# Shaping a minibinder against a bacterial glycosyl transferase

The target is a bacterial family 2 glycosyl transferase, possibly a single domain of it: MPHISIGVPFHNVEEYLPQCLESIIDQTFTDFEVIMVDDGSTDGSFEICQKYVAKDSRFKLFYQENGGVAKARNNCLRHMTGDFITWIDSDD

The starting binder is: NPPLLLLPFNLMPRPGLSKKKIEAFFQELANLAKKENGRPAKQQASWFESLIKVVREEKDPKRLYKRIEKADKKYERLWQ

Modelled complex:
Amino acid sequence: MPHISIGVPFHNVEEYLPQCLESIIDQTFTDFEVIMVDDGSTDGSFEICQKYVAKDSRFKLFYQENGGVAKARNNCLRHMTGDFITWIDSDD
Amino acid sequence: NPPLLLLPFNLMPRPGLSKKKIEAFFQELANLAKKENGRPAKQQASWFESLIKVVREEKDPKRLYKRIEKADKKYERLWQ
Repeated sequence: MPHISIGVPFHNVEEYLPQCLESIIDQTFTDFEVIMVDDGSTDGSFEICQKYVAKDSRFKLFYQENGGVAKARNNCLRHMTGDFITWIDSDD
Repeated sequence: NPPLLLLPFNLMPRPGLSKKKIEAFFQELANLAKKENGRPAKQQASWFESLIKVVREEKDPKRLYKRIEKADKKYERLWQ
């Protein structure tokens, strides 16, 4: 059965995270997991993501010291279990 | 309309996934899009059907992945 992994690397995007994460919940196709990797945020981004992990088991949250988007994407990939992959940029 | 997408853009199969699984997934996405009304849903369904044709025609796994990636970028531009 197909399974989608959505990667969400982020850094200091507390202003945009709720809108981004809510749009993921509202998707028509629901057989997905969301792998969120905090790239060393210093604002409220991590705490916001923790709320989503608590309320929806499809969300997973991981932390790394700030190393840039490529490192954060690789960290997302290490945790993904899906057959198909897509990425969401949380800073837009 | 209120959901961001019927289905996400830039959807890529993991390396090593069989052509049979890739085709089946694109067929499922095409079928989901066909259940919706309107021009965007019809364009999305037609897009996934074109990807099925690429999967059936392309014998080289490396070129298949690159062709899917190229098609995803073209499709994303059509929606902007």

All structures and changes in binding described here are a computer model's predictions about the interface, and none is measured.

## The binder's N-terminal loop

The first variant puts isoleucine in place of the binder's Leu4, tyrosine in place of Leu6 and aspartate in place of Pro13. It ranks far worse than the parent sequence, meaning the best design so far, which is replaced only when a variant outranks it. Leu4 and Leu6 only graze the target, while Pro13 rests against target Phe84. The variant has no reliable docked structure; a charge beside that aromatic ring may be unfavorable, but the mutations cannot be judged separately.

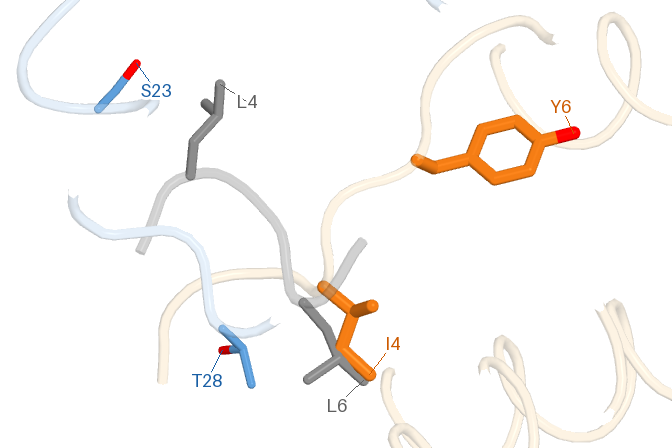
Tyrosine in place of Leu6 and isoleucine in place of Leu4, overlaid on the parent pose, with old side chains gray, new ones orange and target Ser23 and Thr28 blue. Only one of the repeated predictions is pictured each time, with dashes for its possible hydrogen bonds; some don't hold up in repeat predictions, and the text doesn't count them.

Leucine in place of Asn10, together with phenylalanine in place of Met12, is predicted to be harmful. Position 12 keeps its backbone hydrogen bond with target Ile85, and the backbones of binder Leu10 and Leu6 gain bonds to target Thr86 and Gln27, respectively. These contacts do not explain the decline.

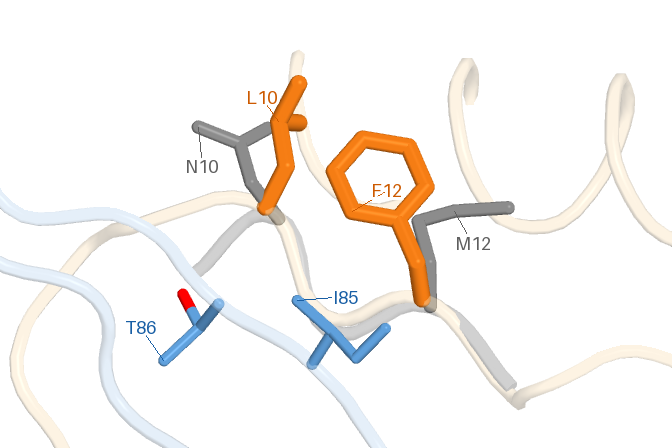
Phenylalanine in place of Met12 and leucine in place of Asn10, beside target Ile85 and Thr86.

## Around target Phe84

With leucine in place of Arg14, serine in place of Leu17 and leucine in place of Ile22, the binder ranks worse. In the parent sequence, Arg14 hydrogen-bonds to the backbone of target Gly82, while Leu17 and Ile22 lie against target Phe84. The variant cannot be placed with confidence. Leucine's side chain cannot donate a hydrogen bond and serine offers little nonpolar surface, so both kinds of contact may suffer.

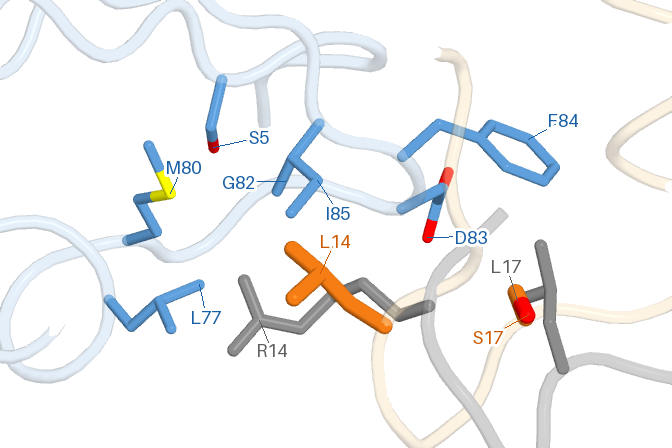
Leucine in place of Arg14 and serine in place of Leu17, near target Gly82, Asp83, Phe84 and Ile85.

Next come tyrosine in place of Leu11 and tyrosine in place of Phe25, a pair predicted to be harmful. Both original residues, one in the loop and one in the first helix, nestle against target Ile4 and Phe84. No dependable pose emerges, but this hydrophobic patch may have trouble accommodating extra bulk or buried hydroxyl groups.

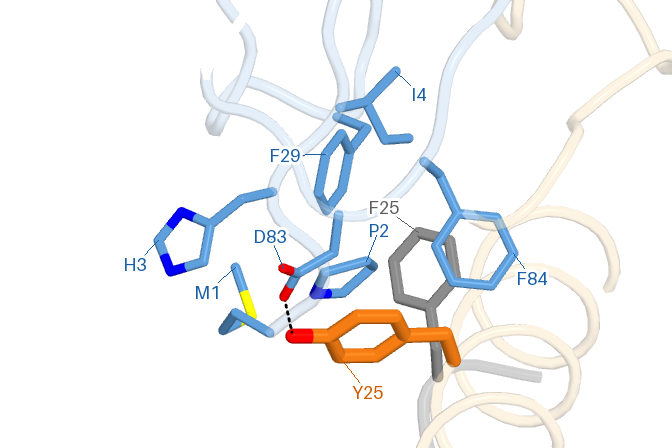
Tyrosine in place of Phe25, among target His3, Ile4, Phe29 and Phe84.

## The binder's loop and first helix

Threonine in place of Leu4 and valine in place of Leu5 are predicted to be harmless, leaving the ranking about level. Position 4 gives up a faint contact with target Ser23, while position 5 settles closer to target Gln27. Neither leucine seems essential here, but without a gain the parent sequence stays.

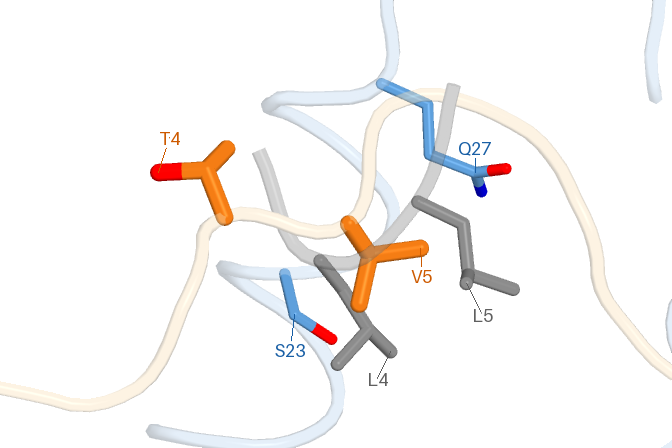
Valine in place of Leu5 and threonine in place of Leu4, with target Ser23 and Gln27.

A variant with aspartate in place of Asn10 and alanine in place of Ile22 ranks worse. Binder Asn10 only skims target Ile85 and Thr86, whereas Ile22 helps cover target Phe84. The new binding arrangement is uncertain, so the cost could come from alanine's smaller surface, from a charge beside the target's strand, or from both.

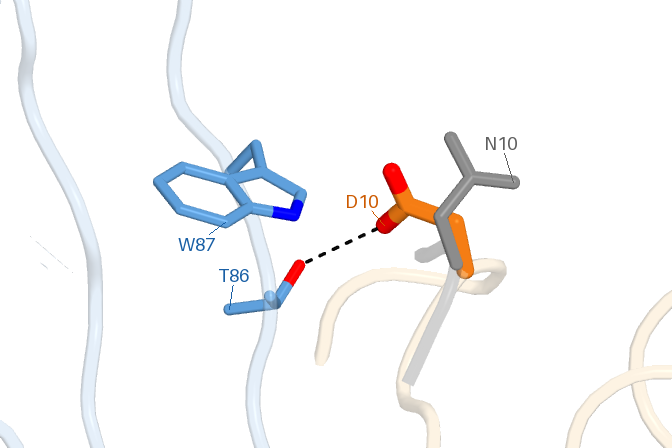
Aspartate in place of Asn10, near target Thr86 and Trp87.

Isoleucine in place of Leu4, arginine in place of Glu28 and valine in place of Ala71 are together predicted to be very helpful. Where binder Glu28 hardly reaches target Phe29, arginine lies against the ring and hydrogen-bonds to target His3, as suits a long side chain with a polar tip. Binder Ile4 remains peripheral, and Val71, in the third helix, makes no lasting target contact.

Elsewhere, binder Pro8 gains contact with target Ile88, and binder Asn10 hydrogen-bonds to target Thr86 and the backbone of target Trp87, although Arg14 loses its packing against target Gly82. Arginine is a plausible contributor, but no variant isolates it. All three mutations enter the parent sequence.

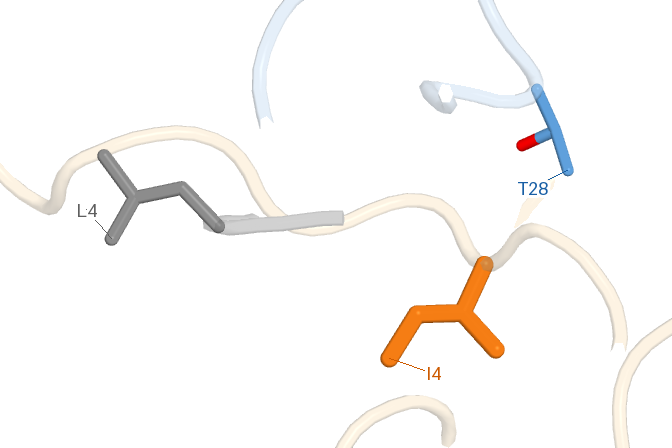
Isoleucine in place of Leu4 near target Thr28, with the old binder overlaid on the new pose.

On this background, methionine in place of Leu11, serine in place of Phe25 and alanine in place of Leu29 rank far worse. The original side chains between them cover target His3, Ile4, Phe29 and Phe84, and the variant finds no convincing pose. Shrinking the two helix residues probably removes much of that nonpolar cover.

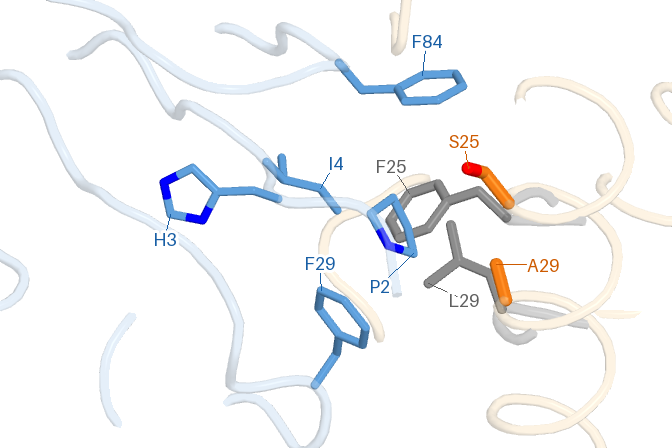
Serine in place of Phe25 and alanine in place of Leu29, facing target His3, Ile4, Phe29 and Phe84.

Tyrosine in place of binder Ile4, tryptophan in place of Asn10 and tryptophan in place of Phe25 are predicted to be very harmful. Tyr4 stays at the margin. Binder Trp10 lies along the target's strand and makes a backbone hydrogen bond, but the asparagine's side-chain bonds are gone. Binder Trp25 loses target Ile4 and Phe29, suggesting that a larger ring need not fit more closely. A new salt bridge between binder Lys21 and target Asp83 apparently does not compensate.

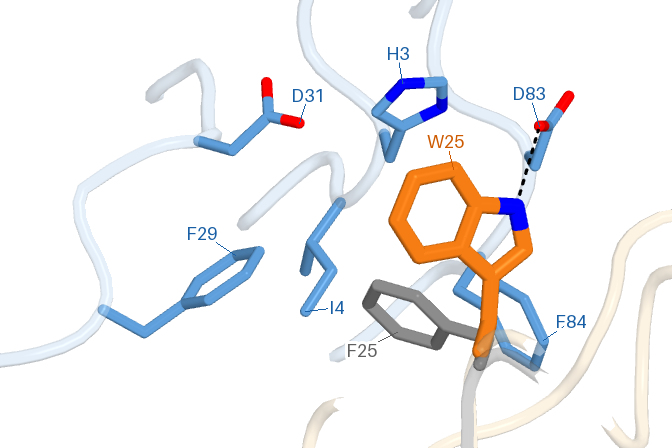
Tryptophan in place of Phe25, with target His3, Ile4, Phe29 and Phe84.

## From target Gln27 to the Thr86 strand

The binder ranks far worse with proline in place of its Ile4 and phenylalanine in place of Leu5. Position 5 moves from target Phe29 to target Thr28. Farther along, Pro8 leaves target Ile88 and Asn10 loses its hydrogen bonds, though neighboring loop residues gain contacts. Mutations near the terminus may therefore shift how the whole loop sits.

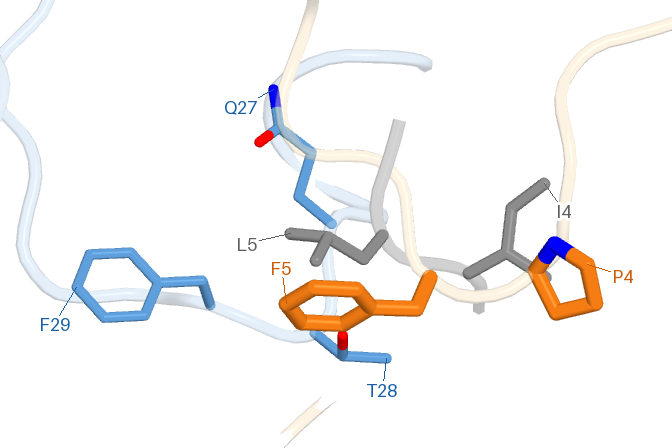
Phenylalanine in place of Leu5 and proline in place of binder Ile4, beside target Gln27, Thr28 and Phe29.

Combining tyrosine in place of binder Ile4 with leucine in place of Pro8 is predicted to be harmful. The tyrosine gains contacts with target Ser23 and Gln27, but position 8 trades target Thr86 and Ile88 for target Ile6, and Asn10 again loses its hydrogen bonds. Proline's rigid ring may help align the loop with the strand.

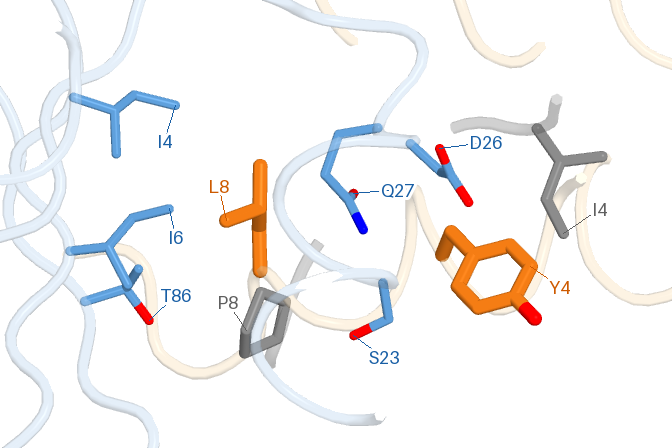
Tyrosine in place of binder Ile4 and leucine in place of Pro8, near target Ile6, Ser23, Gln27 and Thr86, with the old binder overlaid on the new pose.

Another variant carries phenylalanine in place of binder Ile4, asparagine in place of Leu11 and lysine in place of Ile22. It ranks far worse and has no trustworthy pose. In the parent sequence, Leu11 meets target Ile4 and Ile22 meets target Phe84. Polar groups there would likely have to shed water without finding hydrogen-bond partners.

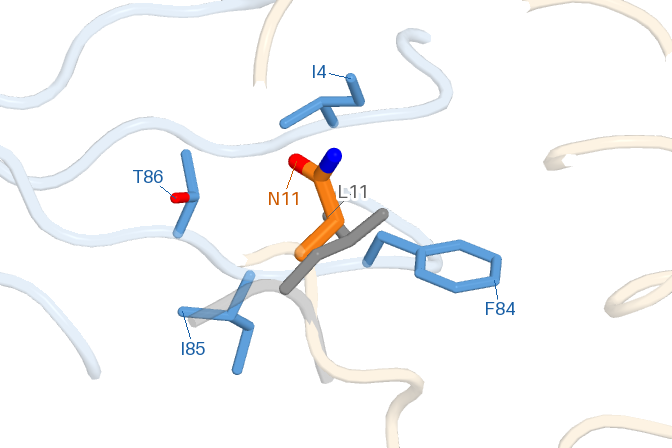
Asparagine in place of Leu11, among target Ile4, Phe84, Ile85 and Thr86.

Alanine in place of Pro3, valine in place of Leu5 and glutamate in place of Leu29 are predicted to be very harmful. Binder Ala3 reaches target Gln27, but positions 5 and 29 both let go of target Phe29, and Asn10 loses its hold on the strand. Valine at position 5 is tolerated in an earlier variant, which casts suspicion on the glutamate, although Leu5 has a different role in that background.

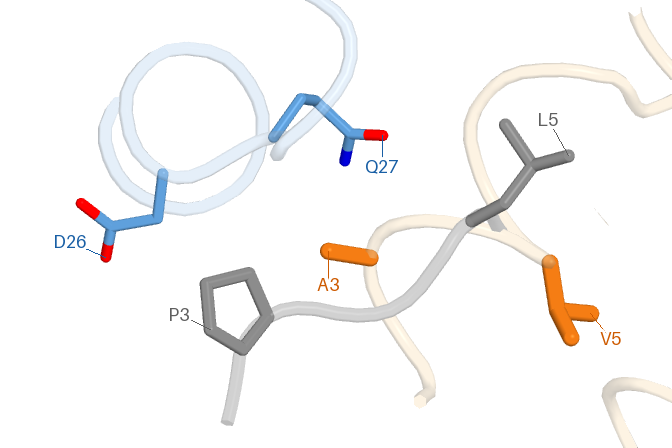
Valine in place of Leu5 and alanine in place of Pro3, near target Asp26 and Gln27, with the old binder overlaid on the new pose.

Valine in place of Pro3 with arginine in place of Pro8 ranks worse. The backbones of binder Val3 and Leu5 gain hydrogen bonds, but Arg8 abandons target Thr86 and Ile88 and only brushes target Asp92. A distant opposite charge seems a poor substitute for proline's close fit.

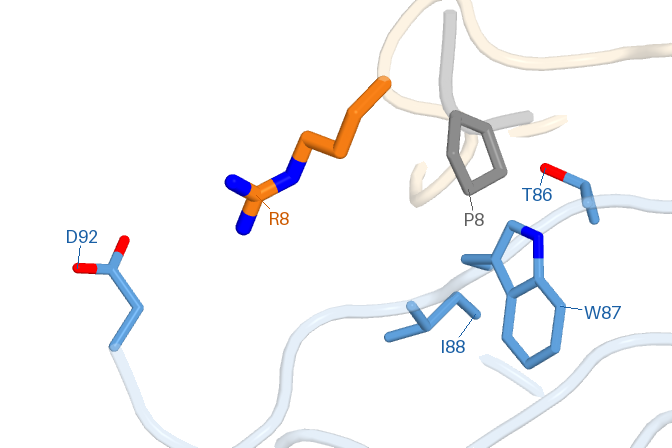
Arginine in place of Pro8, with target Thr86, Trp87, Ile88 and Asp92.

## Target Asp83 and the neighboring hydrophobic patch

Methionine in place of Leu5 and phenylalanine in place of Arg14 are predicted to be very harmful. Binder Phe14 still contacts target Asp83 and Ile85, but cannot reproduce arginine's hydrogen bonds to the backbone of target Met80 and Gly82. Meanwhile, position 5 slides from target Phe29 to target Gln27, and Asn10 loses its bonds. Either mutation could be responsible.

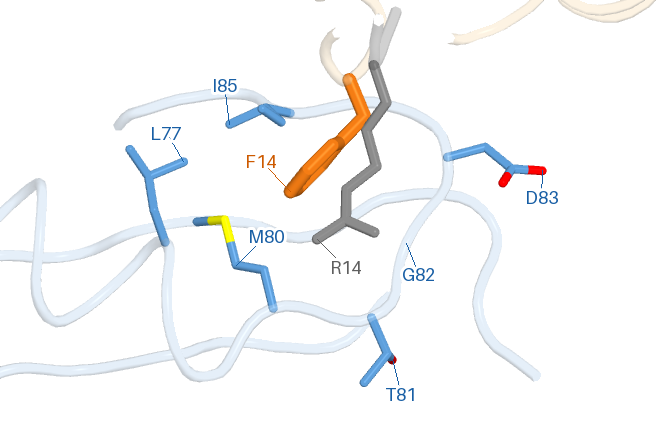
Phenylalanine in place of Arg14, near target Met80, Gly82, Asp83 and Ile85.

With histidine in place of Leu17 and valine in place of Ile22, the design ranks far worse. The histidine hydrogen-bonds to target Asp83 but loses target Phe84, which the smaller valine still touches. Binder Phe25 also shifts from target His3 to target Pro2. Covering the aromatic ring may matter more than adding a polar bond.

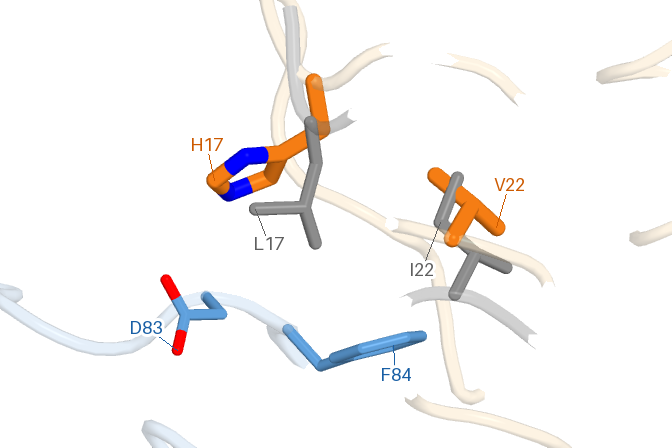
Histidine in place of Leu17 and valine in place of Ile22, beside target Asp83 and Phe84.

Phenylalanine in place of Lys21 and methionine in place of Gln43 are predicted to be helpful. Binder Lys21 only grazes target Phe84, whereas phenylalanine lies against both target Asp83 and Phe84, plausibly extending the hydrophobic cluster. Position 43, in the second helix, has no persistent target contact before or after, though an indirect effect remains possible. Both mutations join the parent sequence.

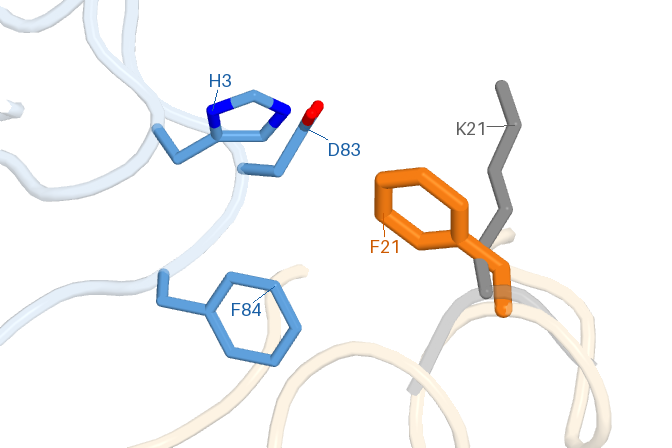
Phenylalanine in place of Lys21, with target His3, Asp83 and Phe84.

A variant bearing phenylalanine in place of Leu7 and glutamate in place of Leu11 ranks far worse. Both leucines contact target Ile4, and neither replacement does: Phe7 merely skims target Gln27, and Glu11 keeps only target Phe84. Binder Pro8 also loses target Ile88. Uncovering this nonpolar patch while bringing a charge to it is a likely cause.

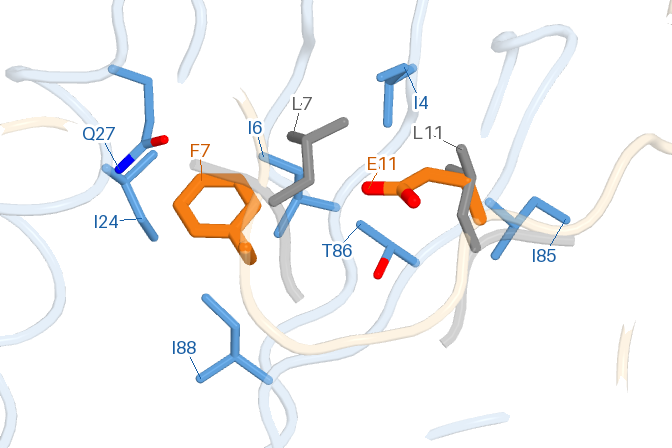
Glutamate in place of Leu11 and phenylalanine in place of Leu7, near target Ile4, Gln27, Thr86 and Ile88.

## The whole interface

The best design has isoleucine in place of Leu4, phenylalanine in place of Lys21, arginine in place of Glu28, methionine in place of Gln43 and valine in place of Ala71. It ranks far better than the start and has a confidently predicted interface, in which binder Arg28 now forms a salt bridge with target Asp31.

Its sequence is: NPPILLLPFNLMPRPGLSKKFIEAFFQRLANLAKKENGRPAKMQASWFESLIKVVREEKDPKRLYKRIEKVDKKYERLWQ

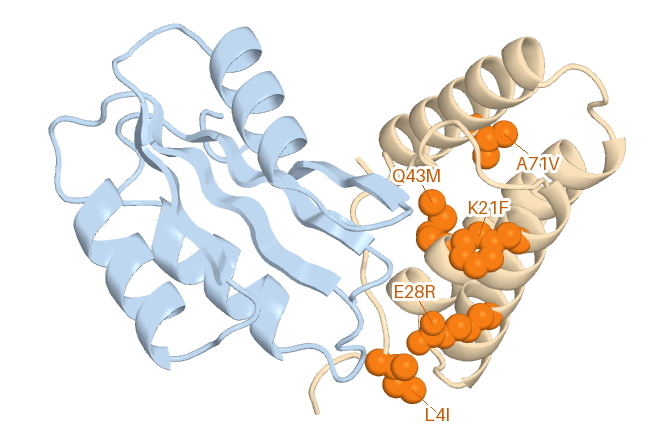
The final complex, with the target pale blue, the binder pale orange and the side chains that differ from the start as orange spheres.

The predictions favor a continuous hydrophobic cover over target Ile4, Phe29 and Phe84. The binder supplies it with leucines at positions 5, 7, 11, 17, 29 and 32, with Pro13 and Ile22, and with phenylalanines at 21, 25 and 26. They also favor a loop aligned with the target's strand, using a rigid proline at binder position 8, a hydrogen-bonding asparagine at 10 and backbone pairing at 12. At the polar edges, arginine appears to suit binder positions 14 and 28.

Because the mutations come in groups, these individual preferences are inferences. The predictions argue against putting charged, polar or much smaller side chains into the hydrophobic cover, enlarging binder Phe25, or replacing Pro8 or Arg14. They also disfavor loop mutations that win new contacts at the expense of binder Asn10's hydrogen bonds to the strand.